Nanobody variants against a TetR family regulator from Curtobacterium

The nanobody covered a helical surface rich in aromatic side chains, with arginines among them. The target was a TetR family transcriptional regulator C-terminal domain-containing protein from an unclassified Curtobacterium. All structures and outcomes here were model predictions, and experiments might show different effects on binding.

Target sequence: SLASSADTSVDGADYYRSAYRRFRETIRAGLTADVRDGREPATMDPVRGAKQLLALYDGLRLQSLLTADTDVVDEFDRAATRMRRGWSEQYEQPTYWDIPIAPRT

Starting nanobody: QVQLQESGGGLVQPGGSLRLSCAASGRTDNTYGMGWFRQAPGKGREFVASIFLVGSITDYTDSVKGRFTISRDNAKNTMYLQMNNLKPEDTATYYCARSTFPYMSRDEEDYDHWGQGTQVTVSS

The two are predicted to dock like this:
Amino acid sequence: SLASSADTSVDGADYYRSAYRRFRETIRAGLTADVRDGREPATMDPVRGAKQLLALYDGLRLQSLLTADTDVVDEFDRAATRMRRGWSEQYEQPTYWDIPIAPRT
Amino acid sequence: QVQLQESGGGLVQPGGSLRLSCAASGRTDNTYGMGWFRQAPGKGREFVASIFLVGSITDYTDSVKGRFTISRDNAKNTMYLQMNNLKPEDTATYYCARSTFPYMSRDEEDYDHWGQGTQVTVSS
């Protein structure tokens, strides 16, 4: 896969940074439209959702480059589906998962 | 090294429907974004819709939202564009394309593989 540039010049890095930002903006705009059209709940944050979806994809692609056992398409579809379902549900972080701040003495 | 071939175009009356297909062959990679563009006579090529992976993320130009649905069947290496409630303004040659990077985009400069196009004509 040609996910990275072989060109180490400033122009190459700037292009990839711009392309990445444009892709994240495309995801955000799509999620905003989904909220507007009722395909996602009104309480879903498209900015946060775009960051999370792209991070998921980037992580899976990294795994596929480092190991032979990651099907990026299948793993993204499965994880993104669970993530999107979670956006429709009220989620409260369980308090027993939090590490308590040590009492002040 | 990937080749794209569109099909499914034709002549249809306003309000009608068509389903376009884009078959990919050769060196395919399902992580690359794919898209549909169109070009009416005498106009530049414009973005219509794009899809990332198996439809987990899609994007549409405003004039087709709610009427067009992009989808992708990775097992068949085929992307589709279901076009409903067609209007004369949708008359164009439709092209499928694959992105240069494993991302999707609205910008045609970010696509490096193109099909030959299929004609859609919406006329009474």

Numbering ran sequentially along each chain, without an antibody scheme. At the start, the binder's CDR1 touched target Tyr57, Arg61 and Val72. CDR2 lay across target Phe23, Thr26, Ile27, Tyr57, Val73 and Phe76, while CDR3 reached target Tyr15, Tyr16, Tyr20, Arg22, Phe23, Tyr57 and Arg61. Each variant carried one or more swaps in the binder and was compared with the parent, the best design so far.

1. S56L and D59V in CDR2, with P102D in CDR3, made the nanobody much less likely to bind, by the model. No reliable pose emerged. In the parent, Ser56 touched target Phe76 and Asp59 touched target Thr26, while Pro102 rested on target Arg61 and made a backbone hydrogen bond to target Tyr57. Losing the rigid proline may have loosened CDR3, but the three effects could not be separated.

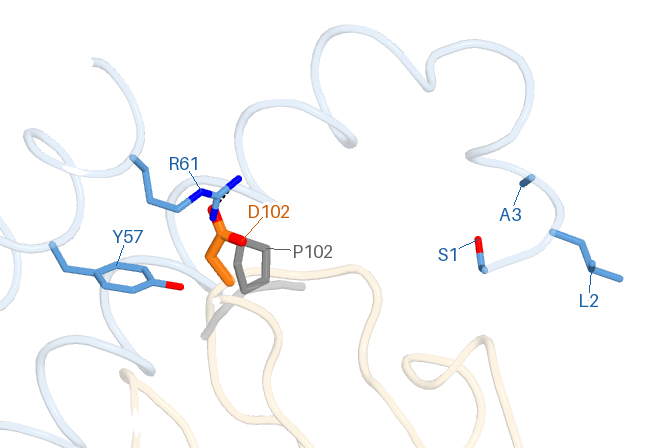
P102D near target Tyr57 and Arg61, with the old side chain gray, the new one orange and target residues blue. The close-ups each come from a single predicted structure, whose polar contacts are dashed; the text goes by what most predictions agree on, which may be fewer bonds.

2. Y32F in CDR1 left the modelled likelihood of binding about the same. Binder Tyr32 had only grazed target Ser1, and phenylalanine made no lasting contact. The hydroxyl apparently contributed little in this pose, and the starting design remained the parent.

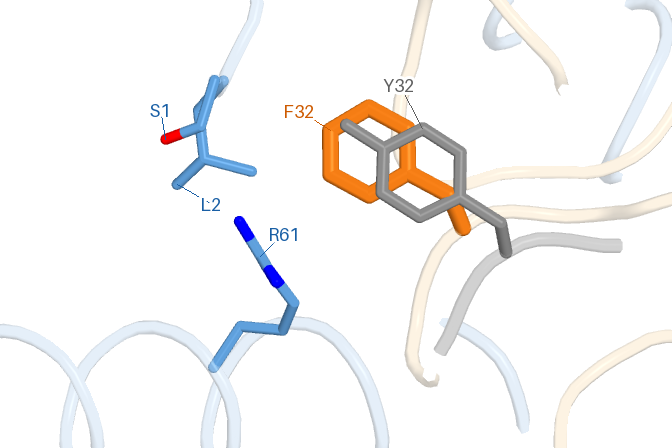
Y32F near target Ser1, Leu2 and Arg61.

3. With G55L in CDR2 and S105G in CDR3, the model judged binding about as likely as before. Neither original residue held a steady contact, nor did Gly105. Leu55, however, met target Phe23, Ile27 and Phe76, a nonpolar patch suited to leucine. As the pose shifted, binder Val54 gained target Tyr57 and Phe76, and binder Pro102 gained target Phe23. Binder Leu53 and Ser56 left target Phe76, and binder Ile57 left target Ile27. Gains and losses may have balanced, and neither swap was kept.

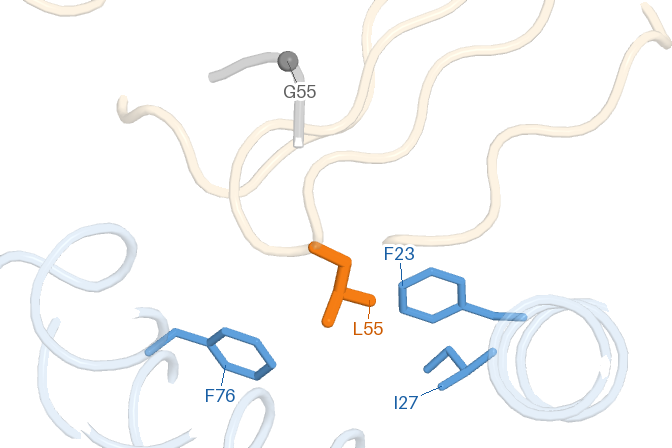
G55L with target Phe23, Ile27 and Phe76, the old binder laid onto the new pose.

4. D107G in CDR3 made no appreciable difference to predicted binding. Glycine gave up the aspartate's salt bridge with target Arg22, while binder Ser56 gained a hydrogen bond to target Asp77. The bridge seemed dispensable, perhaps because binder Asp110 also paired with that arginine in the parent, which stayed in place.

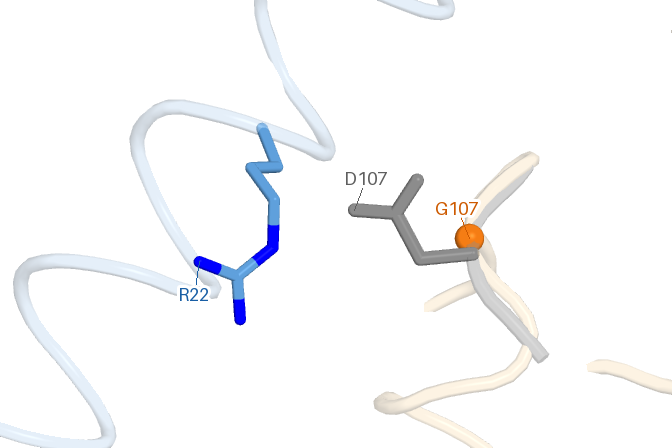
D107G beside target Arg22.

5. The CDR1 swap N30S was, by the model, about as likely to bind as the parent and was set aside. Both small polar residues merely brushed target Val73. A new hydrogen bond between binder Tyr103 and target Asp58 brought no evident benefit.

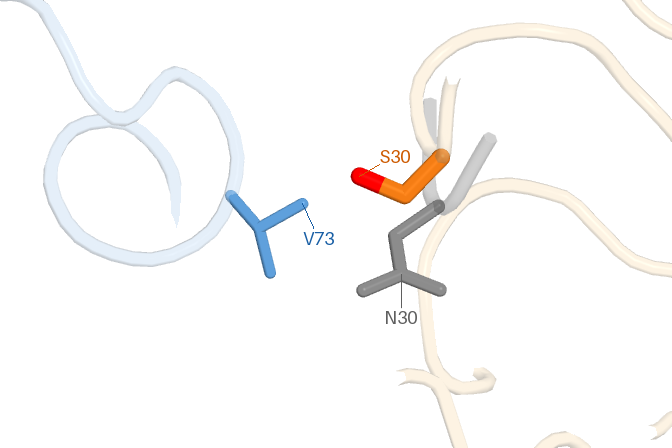
N30S beside target Val73.

6. Combining Y32H, L53V and F101L, one in each CDR, left the predicted chance of binding essentially level. His32 made no steady contact. The shorter Val53 kept target Tyr57 but lost target Val73 and Phe76. Binder Val54 replaced Ser56 on that phenylalanine, which may have compensated. Leu101 lay against target Tyr15 and Tyr16 as phenylalanine had, suggesting that nonpolar bulk could serve there without a ring. The parent was retained.

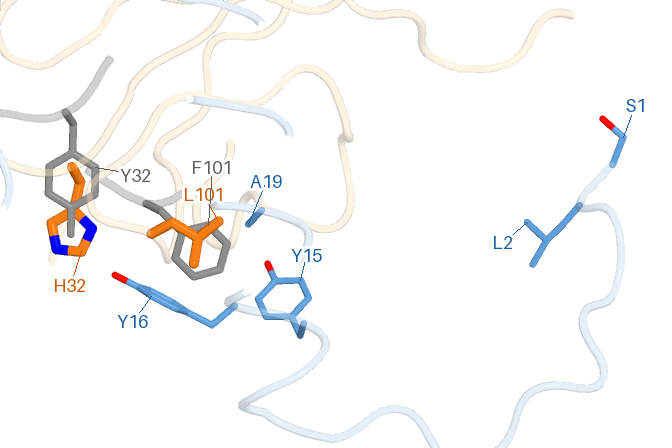
F101L and Y32H with target Ser1, Leu2, Tyr15, Tyr16 and Ala19.

7. Y32F, F101I and D110Y together gave a variant that the model found less likely to bind. It had no dependable pose. Since Y32F alone had been neutral, suspicion fell on the two CDR3 swaps. Isoleucine, branched close to the backbone, may have fitted target Tyr15 and Tyr16 poorly, and tyrosine could not reproduce the salt bridge from binder Asp110 to target Arg22. The aspartate's hydrogen bond to target Tyr15 was also at risk.

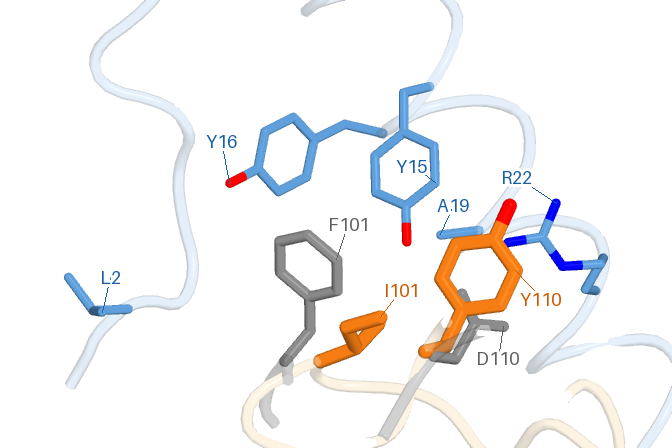
D110Y and F101I near target Tyr15, Tyr16 and Arg22, the variant laid onto the earlier design's pose.

8. Binding became less likely, by the model, with T31Y in CDR1 plus Y103K and D107S in CDR3. The variant could not be placed with confidence. In the parent, Thr31 hydrogen-bonded to target Tyr57 and Arg61 and touched target Val72, while Tyr103 sat among target Tyr20, Phe23 and Tyr57. A bulky ring at 31 or a charge in that aromatic cluster could have been responsible. Losing the Asp107 salt bridge to target Arg22 had already been tolerated.

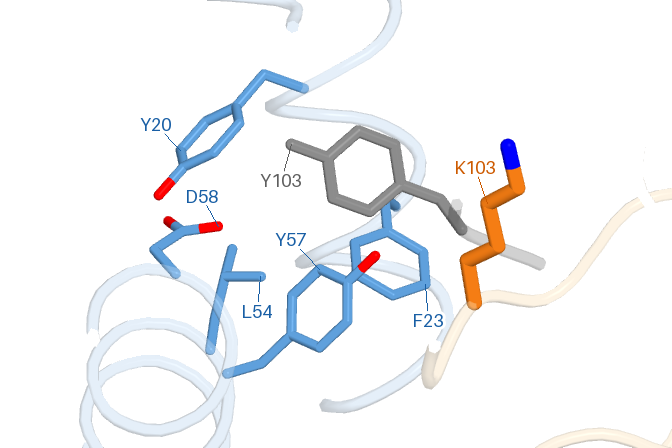
Y103K among target Tyr20, Phe23, Leu54, Tyr57 and Asp58.

9. The CDR2 pair F52R and S56D was far less likely to bind in the model's estimation, and its pose was uncertain. Binder Phe52 had rested on target Phe23 and Tyr57, and binder Ser56 on target Phe76. Both swaps put charge against aromatic surface, where shedding water would probably be costly, although neither was tested alone.

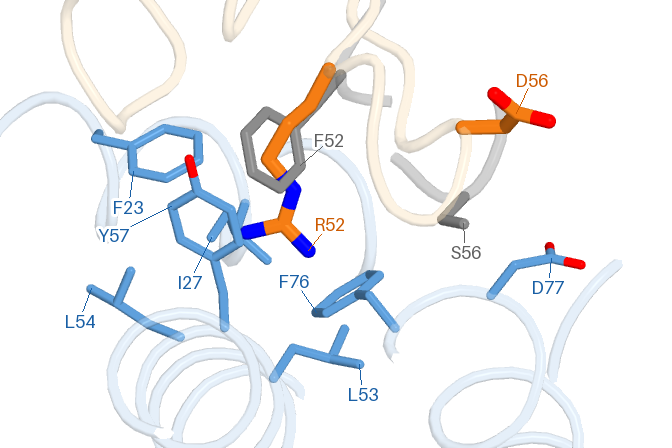
F52R and S56D near target Phe23, Tyr57, Phe76 and Asp77, the variant laid onto the earlier design's pose.

10. Y103I in CDR3 scarcely changed the modelled likelihood of binding. Isoleucine kept target Phe23 but no longer reached target Tyr20 or Tyr57. Binder Phe101 also lost target Tyr15, and binder Pro102 lost its backbone hydrogen bond to target Tyr57. The contacts did not explain why these losses cost so little. The parent kept its tyrosine.

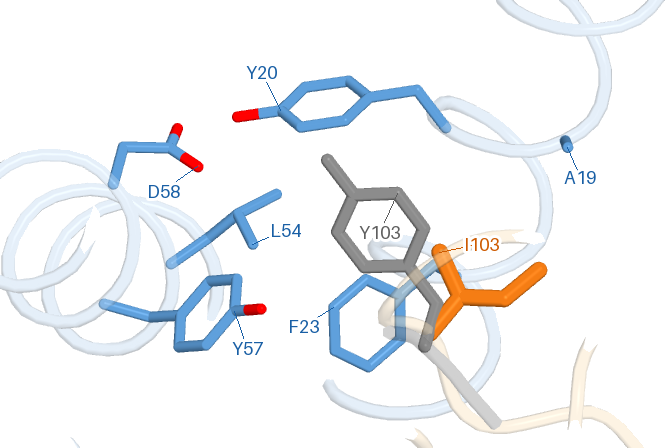
Y103I among target Ala19, Tyr20, Phe23 and Tyr57.

11. When Y103Q was paired with M104L in CDR3, the model rated binding less likely and found no convincing pose. Both original residues had pressed on target Phe23. Flexible, polar glutamine may have covered that ring poorly, or branched leucine may not have fitted where methionine had.

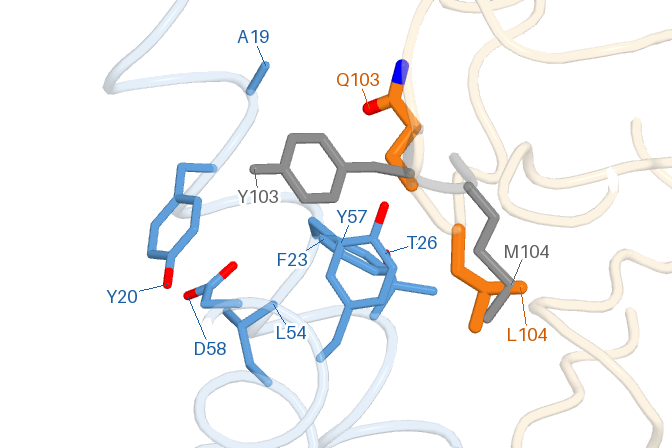
Y103Q and M104L near target Tyr20, Phe23, Thr26 and Tyr57.

12. Y103H alone was neither more nor less likely to bind, by the model, and was not adopted. Of the tyrosine's three partners, histidine retained only target Phe23, so a partly polar ring was acceptable there. Binder Thr100 gained a hydrogen bond to target Tyr15. Binder Pro102 left target Arg61 and exchanged its hydrogen bond to target Tyr57 for packing.

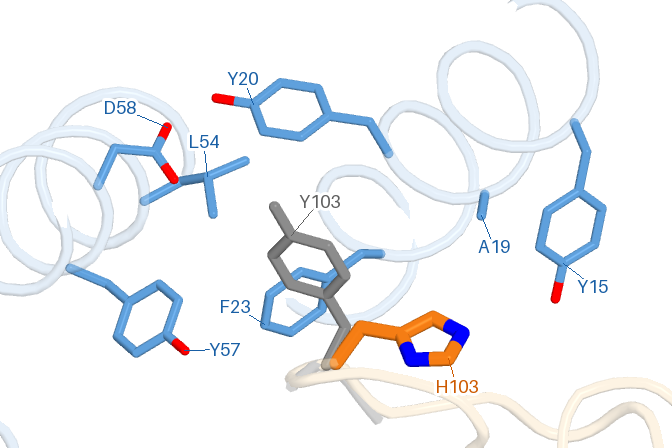
Y103H with target Tyr15, Tyr20, Phe23 and Tyr57.

13. For Y103L, the predicted chance of binding stayed close to the parent's. Leucine lay against target Ala19 and Phe23, giving up target Tyr20 and Tyr57, and binder Ser56 hydrogen-bonded to target Asp77. All three single swaps at 103 had preserved the Phe23 contact, suggesting that it mattered more than the exact side chain. None displaced the starting design.

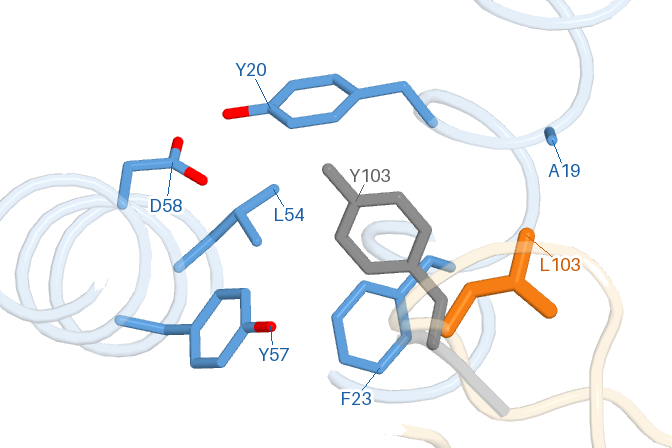
Y103L among target Ala19, Tyr20, Phe23 and Tyr57.

14. G55L with D59E, both in CDR2, made the nanobody more likely to bind, by the model, and this variant became the parent. Leu55 reached target Ile27, Tyr57 and Phe76 where glycine had offered no steady contact, and Glu59 touched target Thr26 as aspartate had. The pose shifted, bringing binder Val54 onto target Tyr57, Val72 and Phe76 while binder Leu53 and Ser56 left target Phe76 and binder Ile57 left target Ile27. Fuller nonpolar packing may have helped, but G55L had been neutral alongside S105G, so leucine alone could not take the credit.

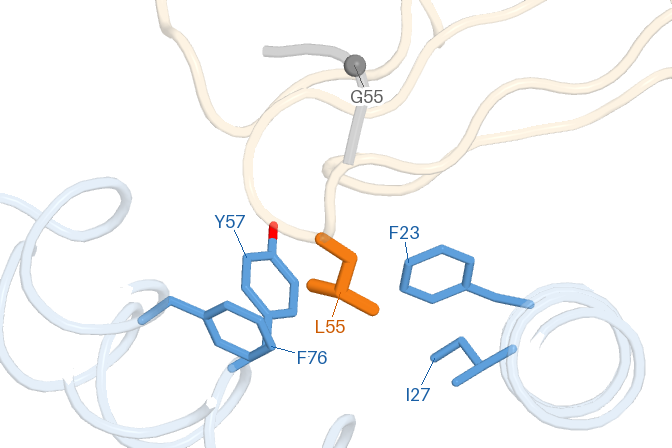
G55L with target Phe23, Ile27, Tyr57 and Phe76, the old binder laid onto the new pose.

15. E59R in CDR2 raised the modelled likelihood of binding and was carried forward. Arginine lost the contact with target Thr26 and held no other, so local contacts did not explain the gain. The pose moved again: binder Tyr32 settled on target Tyr57 and Val72 as binder Thr31 left them, and binder Ile57 met target Phe23. The benefit may have come from this repacking.

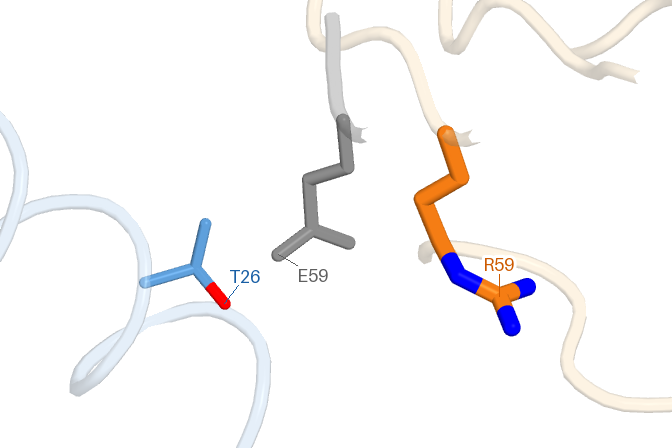
E59R near target Thr26.

16. V54E in CDR2 and F101Y in CDR3 left the variant much less likely to bind, according to the model, with no trustworthy pose. In the parent, Val54 lay on target Tyr57 and Phe76, and Phe101 on target Tyr15, Tyr16 and Ala19. A carboxylate between aromatic rings seemed the likelier problem, though the added hydroxyl at 101 could also have interfered. Both swaps were dropped.

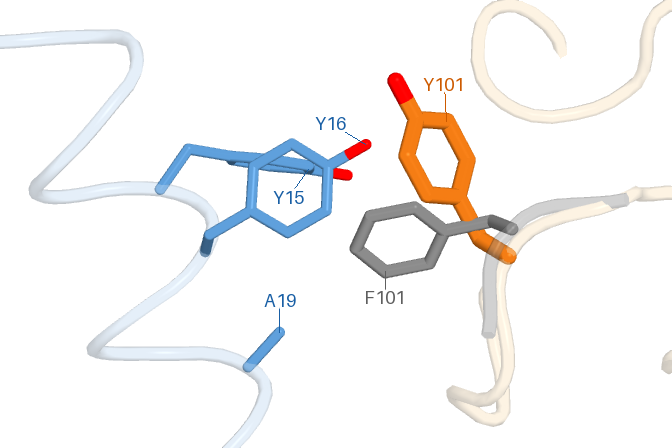
F101Y near target Tyr15, Tyr16 and Ala19, the variant laid onto the earlier design's pose.

17. With D29S in CDR1, R59E in CDR2 and D107Q in CDR3, the model found binding more likely, and all three swaps were kept. Position 29 had no steady contact before or after. Arg59 and Asp107 had also lacked partners, whereas Glu59 formed a salt bridge with target Arg22 and Gln107 lay against target Tyr15. Binder Met104 gained a backbone hydrogen bond to target Arg22. The returning glutamate thus found a different partner, suggesting that its value depended on the pose and neighbouring residues, although no swap was isolated.

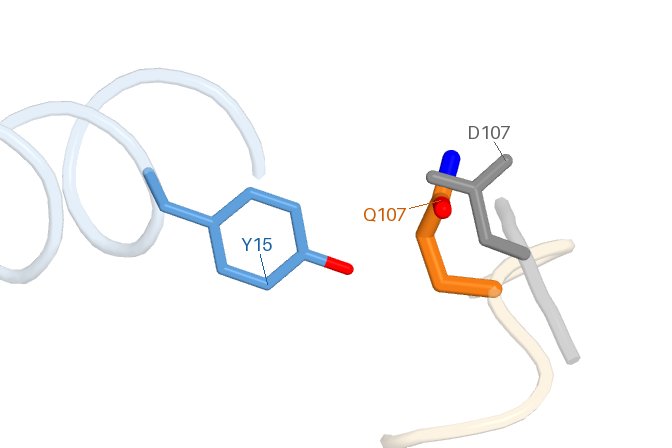
D107Q beside target Tyr15.

Variant 17 was the best overall. It differed from the start by D29S, G55L, D59E and D107Q, had a confidently predicted interface, and was far more likely to bind, by the model.

Final nanobody: QVQLQESGGGLVQPGGSLRLSCAASGRTSNTYGMGWFRQAPGKGREFVASIFLVLSITEYTDSVKGRFTISRDNAKNTMYLQMNNLKPEDTATYYCARSTFPYMSRQEEDYDHWGQGTQVTVSS

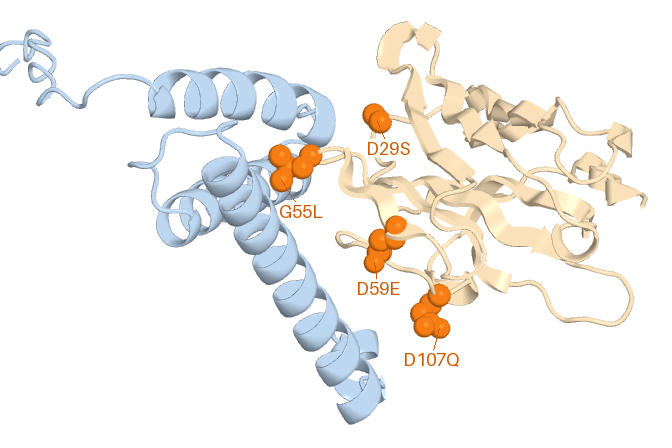
The whole final complex, with the target pale blue, the binder pale orange and side chains that differ from the start as orange spheres.

The predictions favored nonpolar and aromatic coverage of the target's helices. In CDR2, Phe52, Leu53, Val54, Leu55 and Ile57 together covered target Phe23, Thr26, Ile27, Tyr57, Val73 and Phe76, with binder Tyr32 on target Tyr57, Val72 and Val73. In CDR3, position 101 suited phenylalanine, or leucine in one combination, against target Tyr15 and Tyr16. Pro102 supplied a backbone hydrogen bond to target Tyr57, and Tyr103 and Met104 covered target Phe23. Isoleucine, leucine and histidine also served at 103.

Polar groups were accommodated around target Arg22, which paired with binder Glu59, and target Tyr15, which met binder Ser105, Gln107 and Asp110. Position 59 did not strictly need an acid, since arginine had been favored in an earlier setting. The predictions argued mainly against new charges on the aromatic surface, at binder positions 52, 54, 56, 102 and 103, and gave reason for caution in replacing Met104 or Asp110. Each of these warnings came from combined swaps, so none was established for a single residue.